The site on this THAP4-like heme-binding beta-barrel protein from Shewanella poses a problem of mixed chemistry. Its strands and loops set greasy side chains beside charged and polar ones, so a binder must cover the former without leaving the latter short of partners or water.

Target sequence: MVSVSALANDSPKGKAWTTVSKLQGEWRGESTGFGQTSQVQHKWEFVLDNNFLRLTTISVTSNAIGQSEKHEDVGYISWSDSERVLRFHQFLSEGFVNTFIVKAAEPPEKGIDFIPEHTEGMPTLSVAMSLRFTPDSSYEMTLAMGKKGSDLKTCQTMKMTKFPE

Starting design, a helical minibinder of 85 residues: EEEEEEEDEEKEEEFLRAFADVPRLRSLLKALRRGSAAARLFPREALEFLAEQLRYILEDSDDEDIRAMAERKIGRLEAALAAQQ

Here is the predicted structure of the unmutated complex.
């Protein structure tokens, strides 16, 4: 079933869902930070009667001995009627839950930004996470951190390419 | 002389949560709990970046336990950086 928000709809809700619908599908790539590279899979899938866009992330890092460490997280993009924004709730293997407001980039076709709602225990740090669509059916995600009110430094970059059907 | 300190697990979880999405920093934080010796095996840029973030926390936190833990972690990071020189 195709929801009104998944079809061309000029309402703020419809426009928001149209923007994130470009993520739908499977993506594979690499995440790099501080000299460490991980192999990453992202699956974005509309679920629960297309009312949520779910991200499943699997990240695998191998050591020099050929042993590997797997890290998983699951997240859900949903619409908040009261605040008129998309939110992303991320559930990590460690048992943490992170919450973000999801906003379209300017212009919307460039991508989206994930803006943390809570940085529990560490209110001084600012975090920025962005996703930018790039040529050849790909996107790049970056995570940056720094002092609140200052320029942030990128600490993780993830380059993902659409996995063929 | 390094003293084996019993860190507050609840406060340590807050540090881990702040950096959980960056695998190398997550691993570095876990290594720091066990002492500065394991931290010496990490890339210099990871040590420097984490120390910088911890200094921001030290500047602005009103929680004395968080500040003390940040200071200790910074000390261990600085010792590891010195040992790499």
């Amino acid at each position: 079933m195709v929801s009104v928000s998944a079809l061309a709809n000029d309402s703020p809700k419809g426009k928001a869902w149209t923007t994130v619908s470009k993520l739908q599908g499977e993506w594979r790539g690499e995440s790099t930070g501080f000299g460490q590279t991980s192999q990453v899979q992202h699956k974005w899938e509309f679920v629960l009667d297309n009312n949520f866009l779910r991200l499943t992330t699997i990240s695998v890092t191998s050591n020099a001995i050929g042993q590997s460490e797997k890290h998983e997280d699951v997240g859900y993009i949903s619409w908040s009627d009261s605040e008129r924004v998309l939110r992303f709730h991320q559930f990590l293997s460690e048992g943490f839950v992170n919450t973000f407001i999801v906003k379209a980039a300017e212009p919307p076709e460039k991508g989206i930004d994930f803006i943390p709602e809570h940085t529990e225990g560490m209110p001084t740090l600012s975090v920025a996470m962005s996703l930018r669509f790039t040529p050849d059916s790909s996107y790049e995600m970056t995570l940056a951190m720094g002092k609140k009110g200052s320029d942030l430094k990128t600490c993780q970059t993830m380059k993902m390419t659409k996995f063929p059907e | 002389e390094e003293e084996e300190e019993e860190e507050d697990e609840e406060k340590e979880e807050e540090f881990l949560r702040a950096f959980a999405d960056v695998p190398r920093l997550r691993s570095l934080l876990k290594a720091l709990r066990r002492g500065s010796a394991a931290a010496r095996l990490f890339p210099r840029e990871a040590l420097e970046f984490l120390a910088e973030q911890l200094r921001y926390i030290l500047e602005d936190s009103d929680d004395e336990d968080i500040r003390a833990m940040a200071e200790r972690k910074i000390g261990r990071l600085e010792a590891a950086l010195a040992a790499q020189q």

All structures and changes in binding here come from computation, not experiment. Each variant is made from, and compared with, the working design, meaning the best so far.

What does D21N do, given that Asp21, in a binder loop, hydrogen-bonds to target Gln90?

Prediction: The variant ranks better and becomes the working design. Asn21 keeps the hydrogen bond and also meets target Leu143, while binder Ala20 and Val22 gain contacts. A neutral amide probably suits these partly greasy surroundings better than a charge.

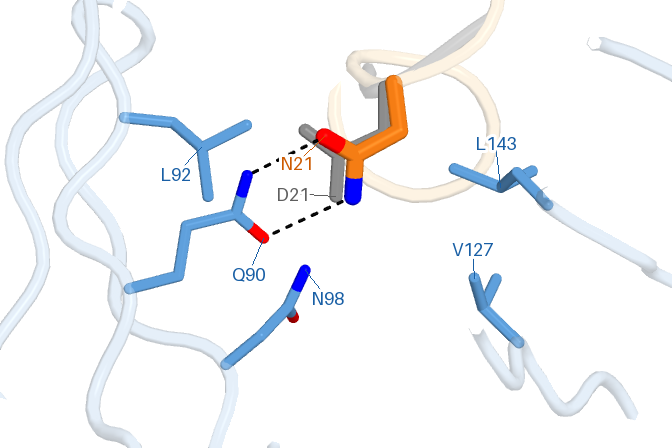
D21N near target Gln90 and Leu143, with the old side chain gray, the new one orange and target residues blue. Dashes in these pictures mark polar contacts in a single prediction; the description keeps to bonds found in a majority of the models.

In helix 2, binder Arg24 touches target Phe34 and Gln36 and hydrogen-bonds to both. How does R24P fare?

Prediction: It ranks about the same and is set aside. Proline loses the hydrogen bonds but still touches both residues and reaches target Gln156. Gains nearby, including a bond from binder Ser27 to target Glu69, may offset the loss.

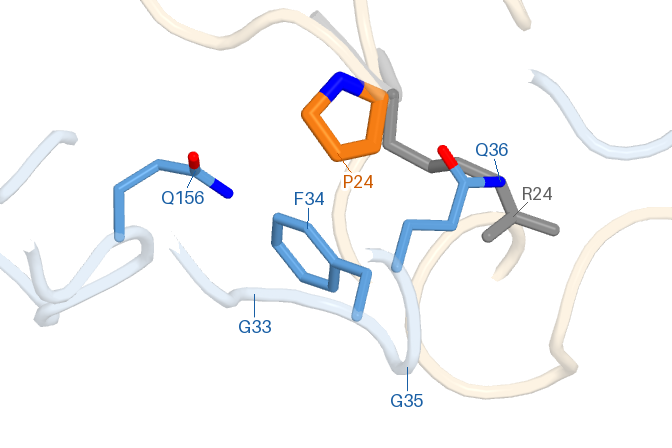
R24P with target Phe34, Gln36 and Gln156.

Binder Ile57, in helix 4, rests against target Met122 and Leu125. What follows from I57L?

Prediction: The swap scores below the working design. Leu57 keeps Met122 but loses Leu125, and binder Ile66 comes away from Met122. Both isomers are greasy, so shape seems to matter.

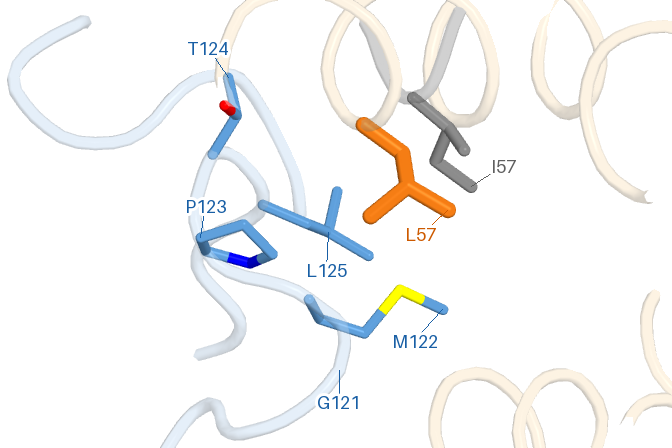
I57L beside target Met122 and Leu125.

What about F15L in helix 1, where binder Phe15 leans on target Met122?

Prediction: It ranks worse. Leu15 still touches Met122, so the contacts offer no clear explanation.

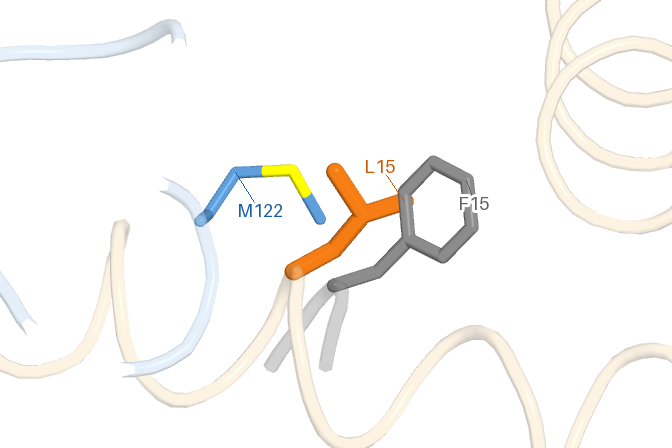
F15L with target Met122.

Binder Gln53, in helix 4, lies over target Leu125 and Met145. Where does Q53L rank?

Prediction: Below the working design, although leucine keeps both contacts and adds target Gly146. The contacts leave this unexplained; perhaps the position is exposed enough to favor a polar tip.

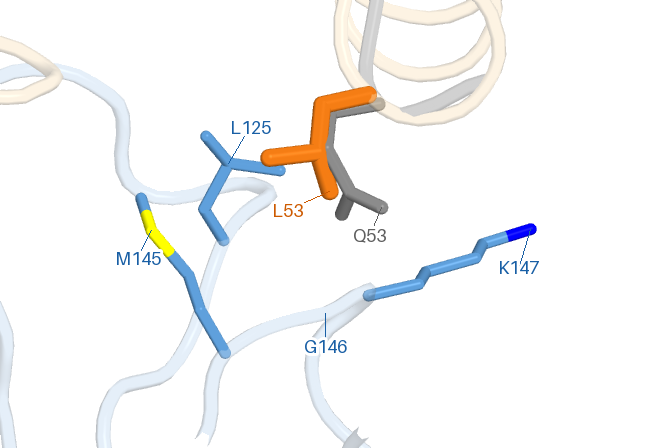
Q53L near target Leu125, Met145 and Gly146.

How does R24M compare, replacing the binder arginine that hydrogen-bonds to target Phe34 and Gln36?

Prediction: The ranking holds about level, and the working design stays. Met24 touches both residues without bonding to either, which again suggests that those hydrogen bonds are dispensable.

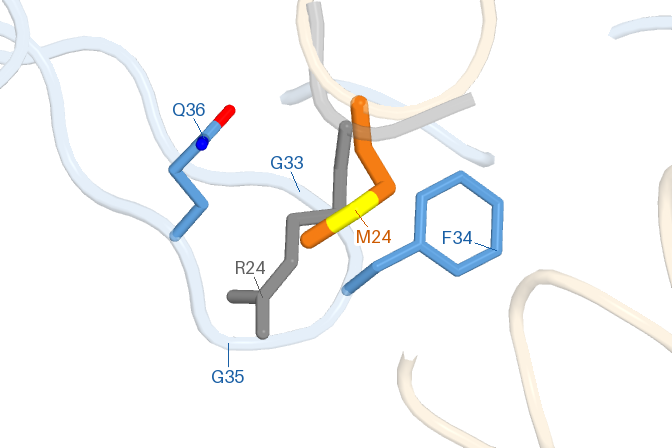
R24M beside target Phe34 and Gln36.

Binder Ala46, in helix 4, sits against target Phe34. What is the effect of A46G?

Prediction: This variant ranks worse. Glycine only grazes the ring, and binder Val22 loses it too, although binder Pro43 gains contact. The alanine methyl probably helps seat Phe34, and glycine may also loosen the helix.

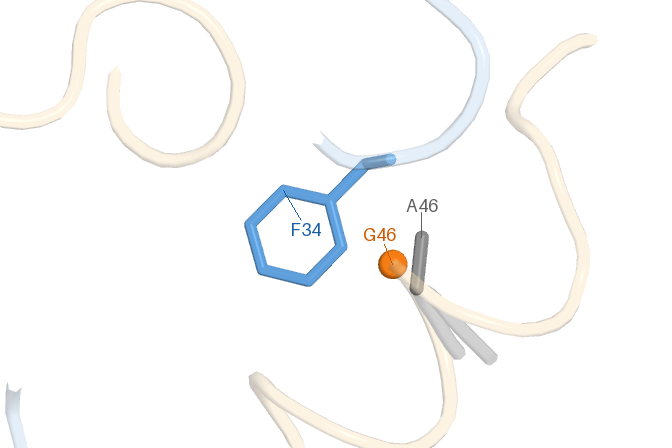
A46G with target Phe34.

Binder Glu14 skims target Met122, Glu45 contacts target Phe34, Asp60 meets target Thr124, and Ile66 in helix 5 rests on Met122. What happens with E14G, E45N, D60N and I66M together?

Prediction: The variant scores far below the working design, and no reliable bound arrangement emerges. Glycine might destabilize helix 1, but no swap can be singled out.

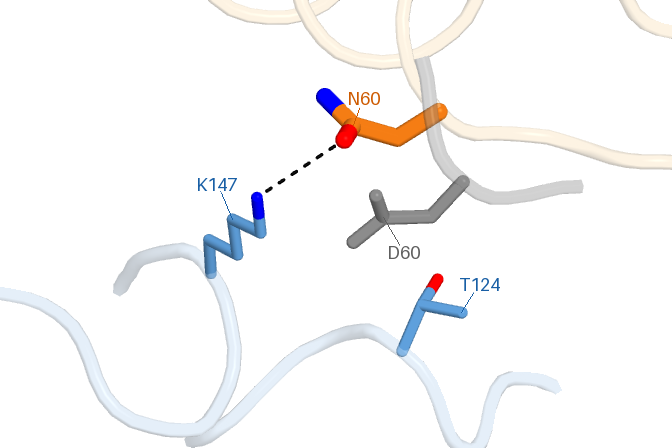
D60N near target Thr124 and Lys147.

What does I57N do where binder Ile57 covers target Met122 and Leu125?

Prediction: It ranks far worse. Asn57 hydrogen-bonds to target Gly121 and Thr124 but loses Leu125, and binder Ile66 again leaves Met122. The new bonds apparently cannot replace a fitted hydrophobic side chain, and polarity seems costlier than leucine's altered shape.

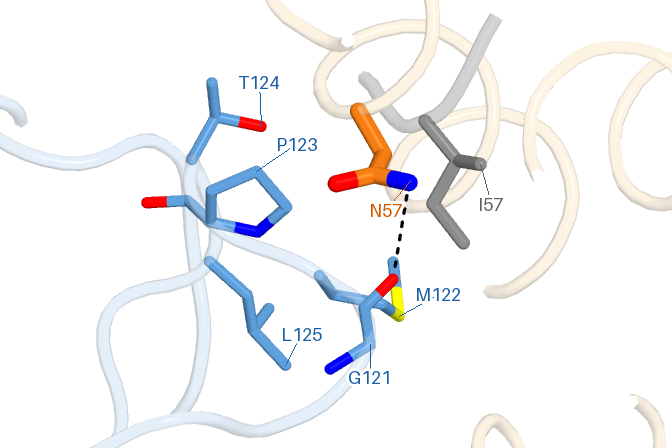
I57N with target Gly121, Met122, Thr124 and Leu125.

Binder Glu59, in helix 4, forms a salt bridge with target Lys147. How does E59L score?

Prediction: About level with the working design, so it is not kept. Leu59 finds no lasting partner on the target. The bridge probably adds little, as is common for charge pairs exposed to water.

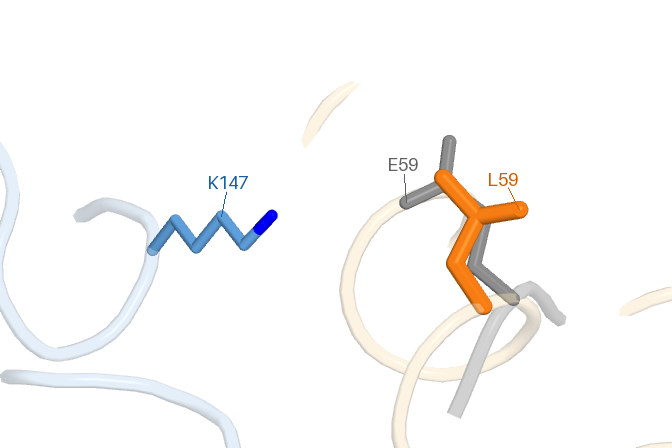
E59L with target Lys147.

Binder Glu14 and Lys30 brush target Met122 and Glu69, respectively. Binder Ala46 and Phe49 share target Phe34, with Phe49 also reaching target Met145, Lys153 and Cys155. What comes of combining E14K, K30Q, A46L and F49Y?

Prediction: The combination ranks far worse and cannot be placed on the target with confidence. Larger side chains may crowd Phe34, though the charge changes could also contribute.

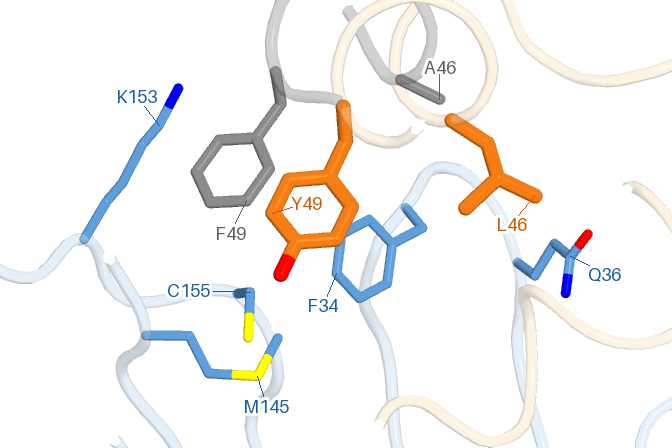
F49Y and A46L near target Phe34, Met145, Lys153 and Cys155.

Binder Glu14 and Ser27 lightly touch target Met122 and Glu69, respectively, Arg24 bonds to target Phe34 and Gln36, and Phe42, in a binder loop, has no stable target contact. How do E14Y, R24P, S27Q and F42Q fare together?

Prediction: They score above the working design, and all are carried forward. Tyr14 settles against Met122, Pro24 contacts Phe34 and Gln36, Gln27 hydrogen-bonds to Glu69, and Gln42 stays off the interface. Binder Arg17 gains a bond to the backbone of target Gly95, while binder Phe15 and Ala18 leave Met122. Since R24P alone is neutral, the gain probably needs at least one of the other swaps, but their shares cannot be separated.

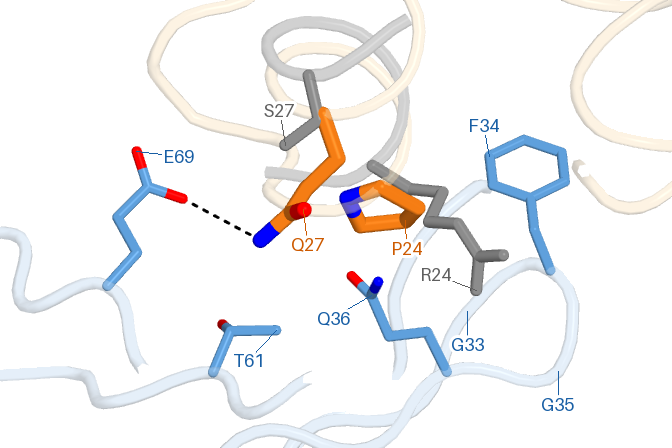
R24P and S27Q with target Phe34, Gln36, Thr61 and Glu69.

In helix 1, binder Arg17 now hydrogen-bonds to the backbone of target Glu94 and Gly95 and lies against Glu94 and Phe96. What does R17A do?

Prediction: The swap ranks worse. Alanine still touches Glu94 and Phe96, but the hydrogen bonds vanish and binder Ala20 loses Phe96. Arginine's long reach to the backbone likely anchors this edge.

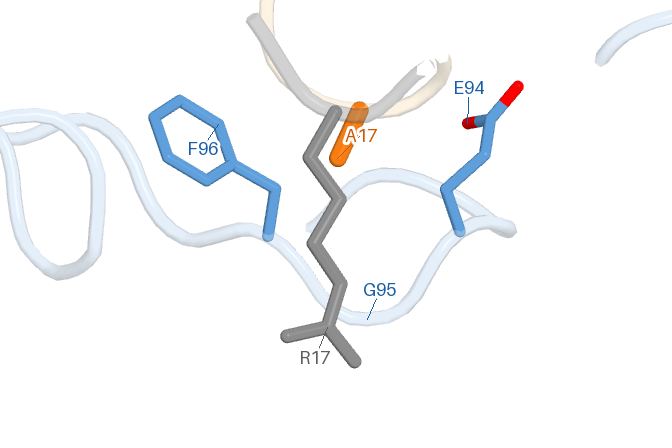
R17A beside target Glu94, Gly95 and Phe96.

Binder Glu64, in helix 5, makes no persistent target contact. Where does E64P land?

Prediction: Its rank is essentially unchanged, and it is not adopted. Pro64 also stays clear of the target, and this spot apparently tolerates its rigid backbone.

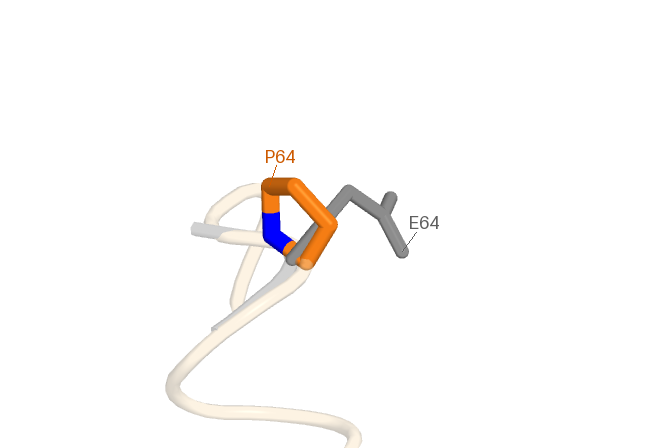
E64P, with no target residue close enough to draw.

Binder Phe19 contacts target Leu125 and Met145, Asn21 bonds to target Gln90, Ala46 meets target Phe34, and Tyr56 lies along target Leu125 and Lys147. What results from F19Y, N21M, A46G and Y56P?

Prediction: The set scores far below the working design. Tyr19 keeps its partners, but Met21 trades Gln90 and Leu143 for target Leu92 and Met145. Gly46 scarcely reaches Phe34, and Pro56 loses Leu125 and only grazes Lys147. A46G is unfavorable alone, and proline may distort helix 4, but the large drop cannot be assigned to one swap.

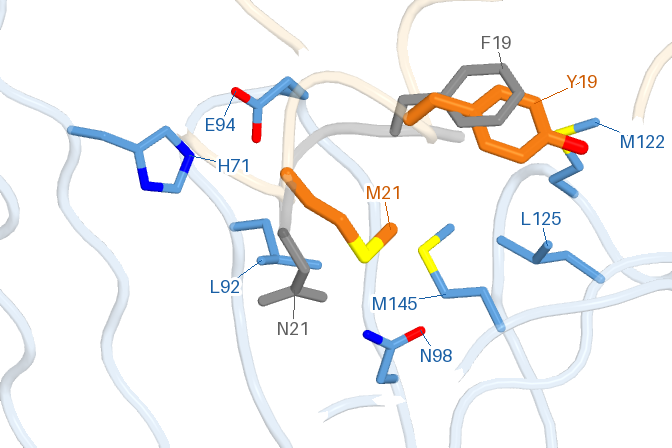
N21M and F19Y near target Leu92, Leu125 and Met145.

And D8S, where binder Asp8 in helix 1 has no regular partner on the target?

Prediction: It ranks much the same, leaving the working design in place. Ser8 has no steady partner either, which probably explains the indifference.

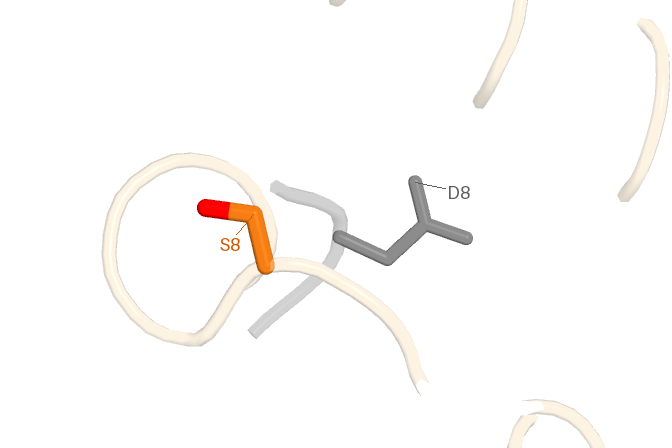
D8S, with no target residue within drawing range.

The best design overall carries D21N, E14Y, R24P, S27Q and F42Q. It ranks better than the start, and its interface is predicted with confidence.

Final sequence: EEEEEEEDEEKEEYFLRAFANVPPLRQLLKALRRGSAAARLQPREALEFLAEQLRYILEDSDDEDIRAMAERKIGRLEAALAAQQ

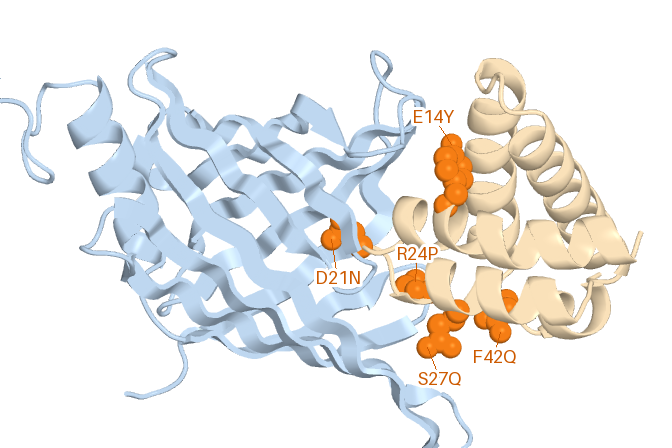
The final complex, with the target pale blue, the binder pale orange and side chains that differ from the start as orange spheres.

The predictions favor a binder that fits the target's greasy patches closely. Around target Phe34, that means a small Ala46 alongside binder Pro24, Leu25 and Phe49. Over target Met122, Leu125 and Met145, the modelled interface uses the binder's aromatic Tyr14, Phe19 and Tyr56 and its branched Ile57. Leucine ranks worse in place of binder Phe15, Gln53 or Ile57, so hydrophobicity alone appears insufficient.

Among polar contacts, the predictions favor a neutral amide at binder position 21 facing target Gln90, and arginine at 17 reaching the backbone of target Glu94 and Gly95. Binder Gln27, facing target Glu69, is supported only as part of a group, as is Tyr14. Binder positions 8, 24, 59 and 64 tolerate the swaps tried. The changes to avoid are a polar residue like asparagine at 57, glycine at 46 and, less certainly, combinations that add bulk around target Phe34 or put glycine or proline within the contacting stretches of helices 1 and 4.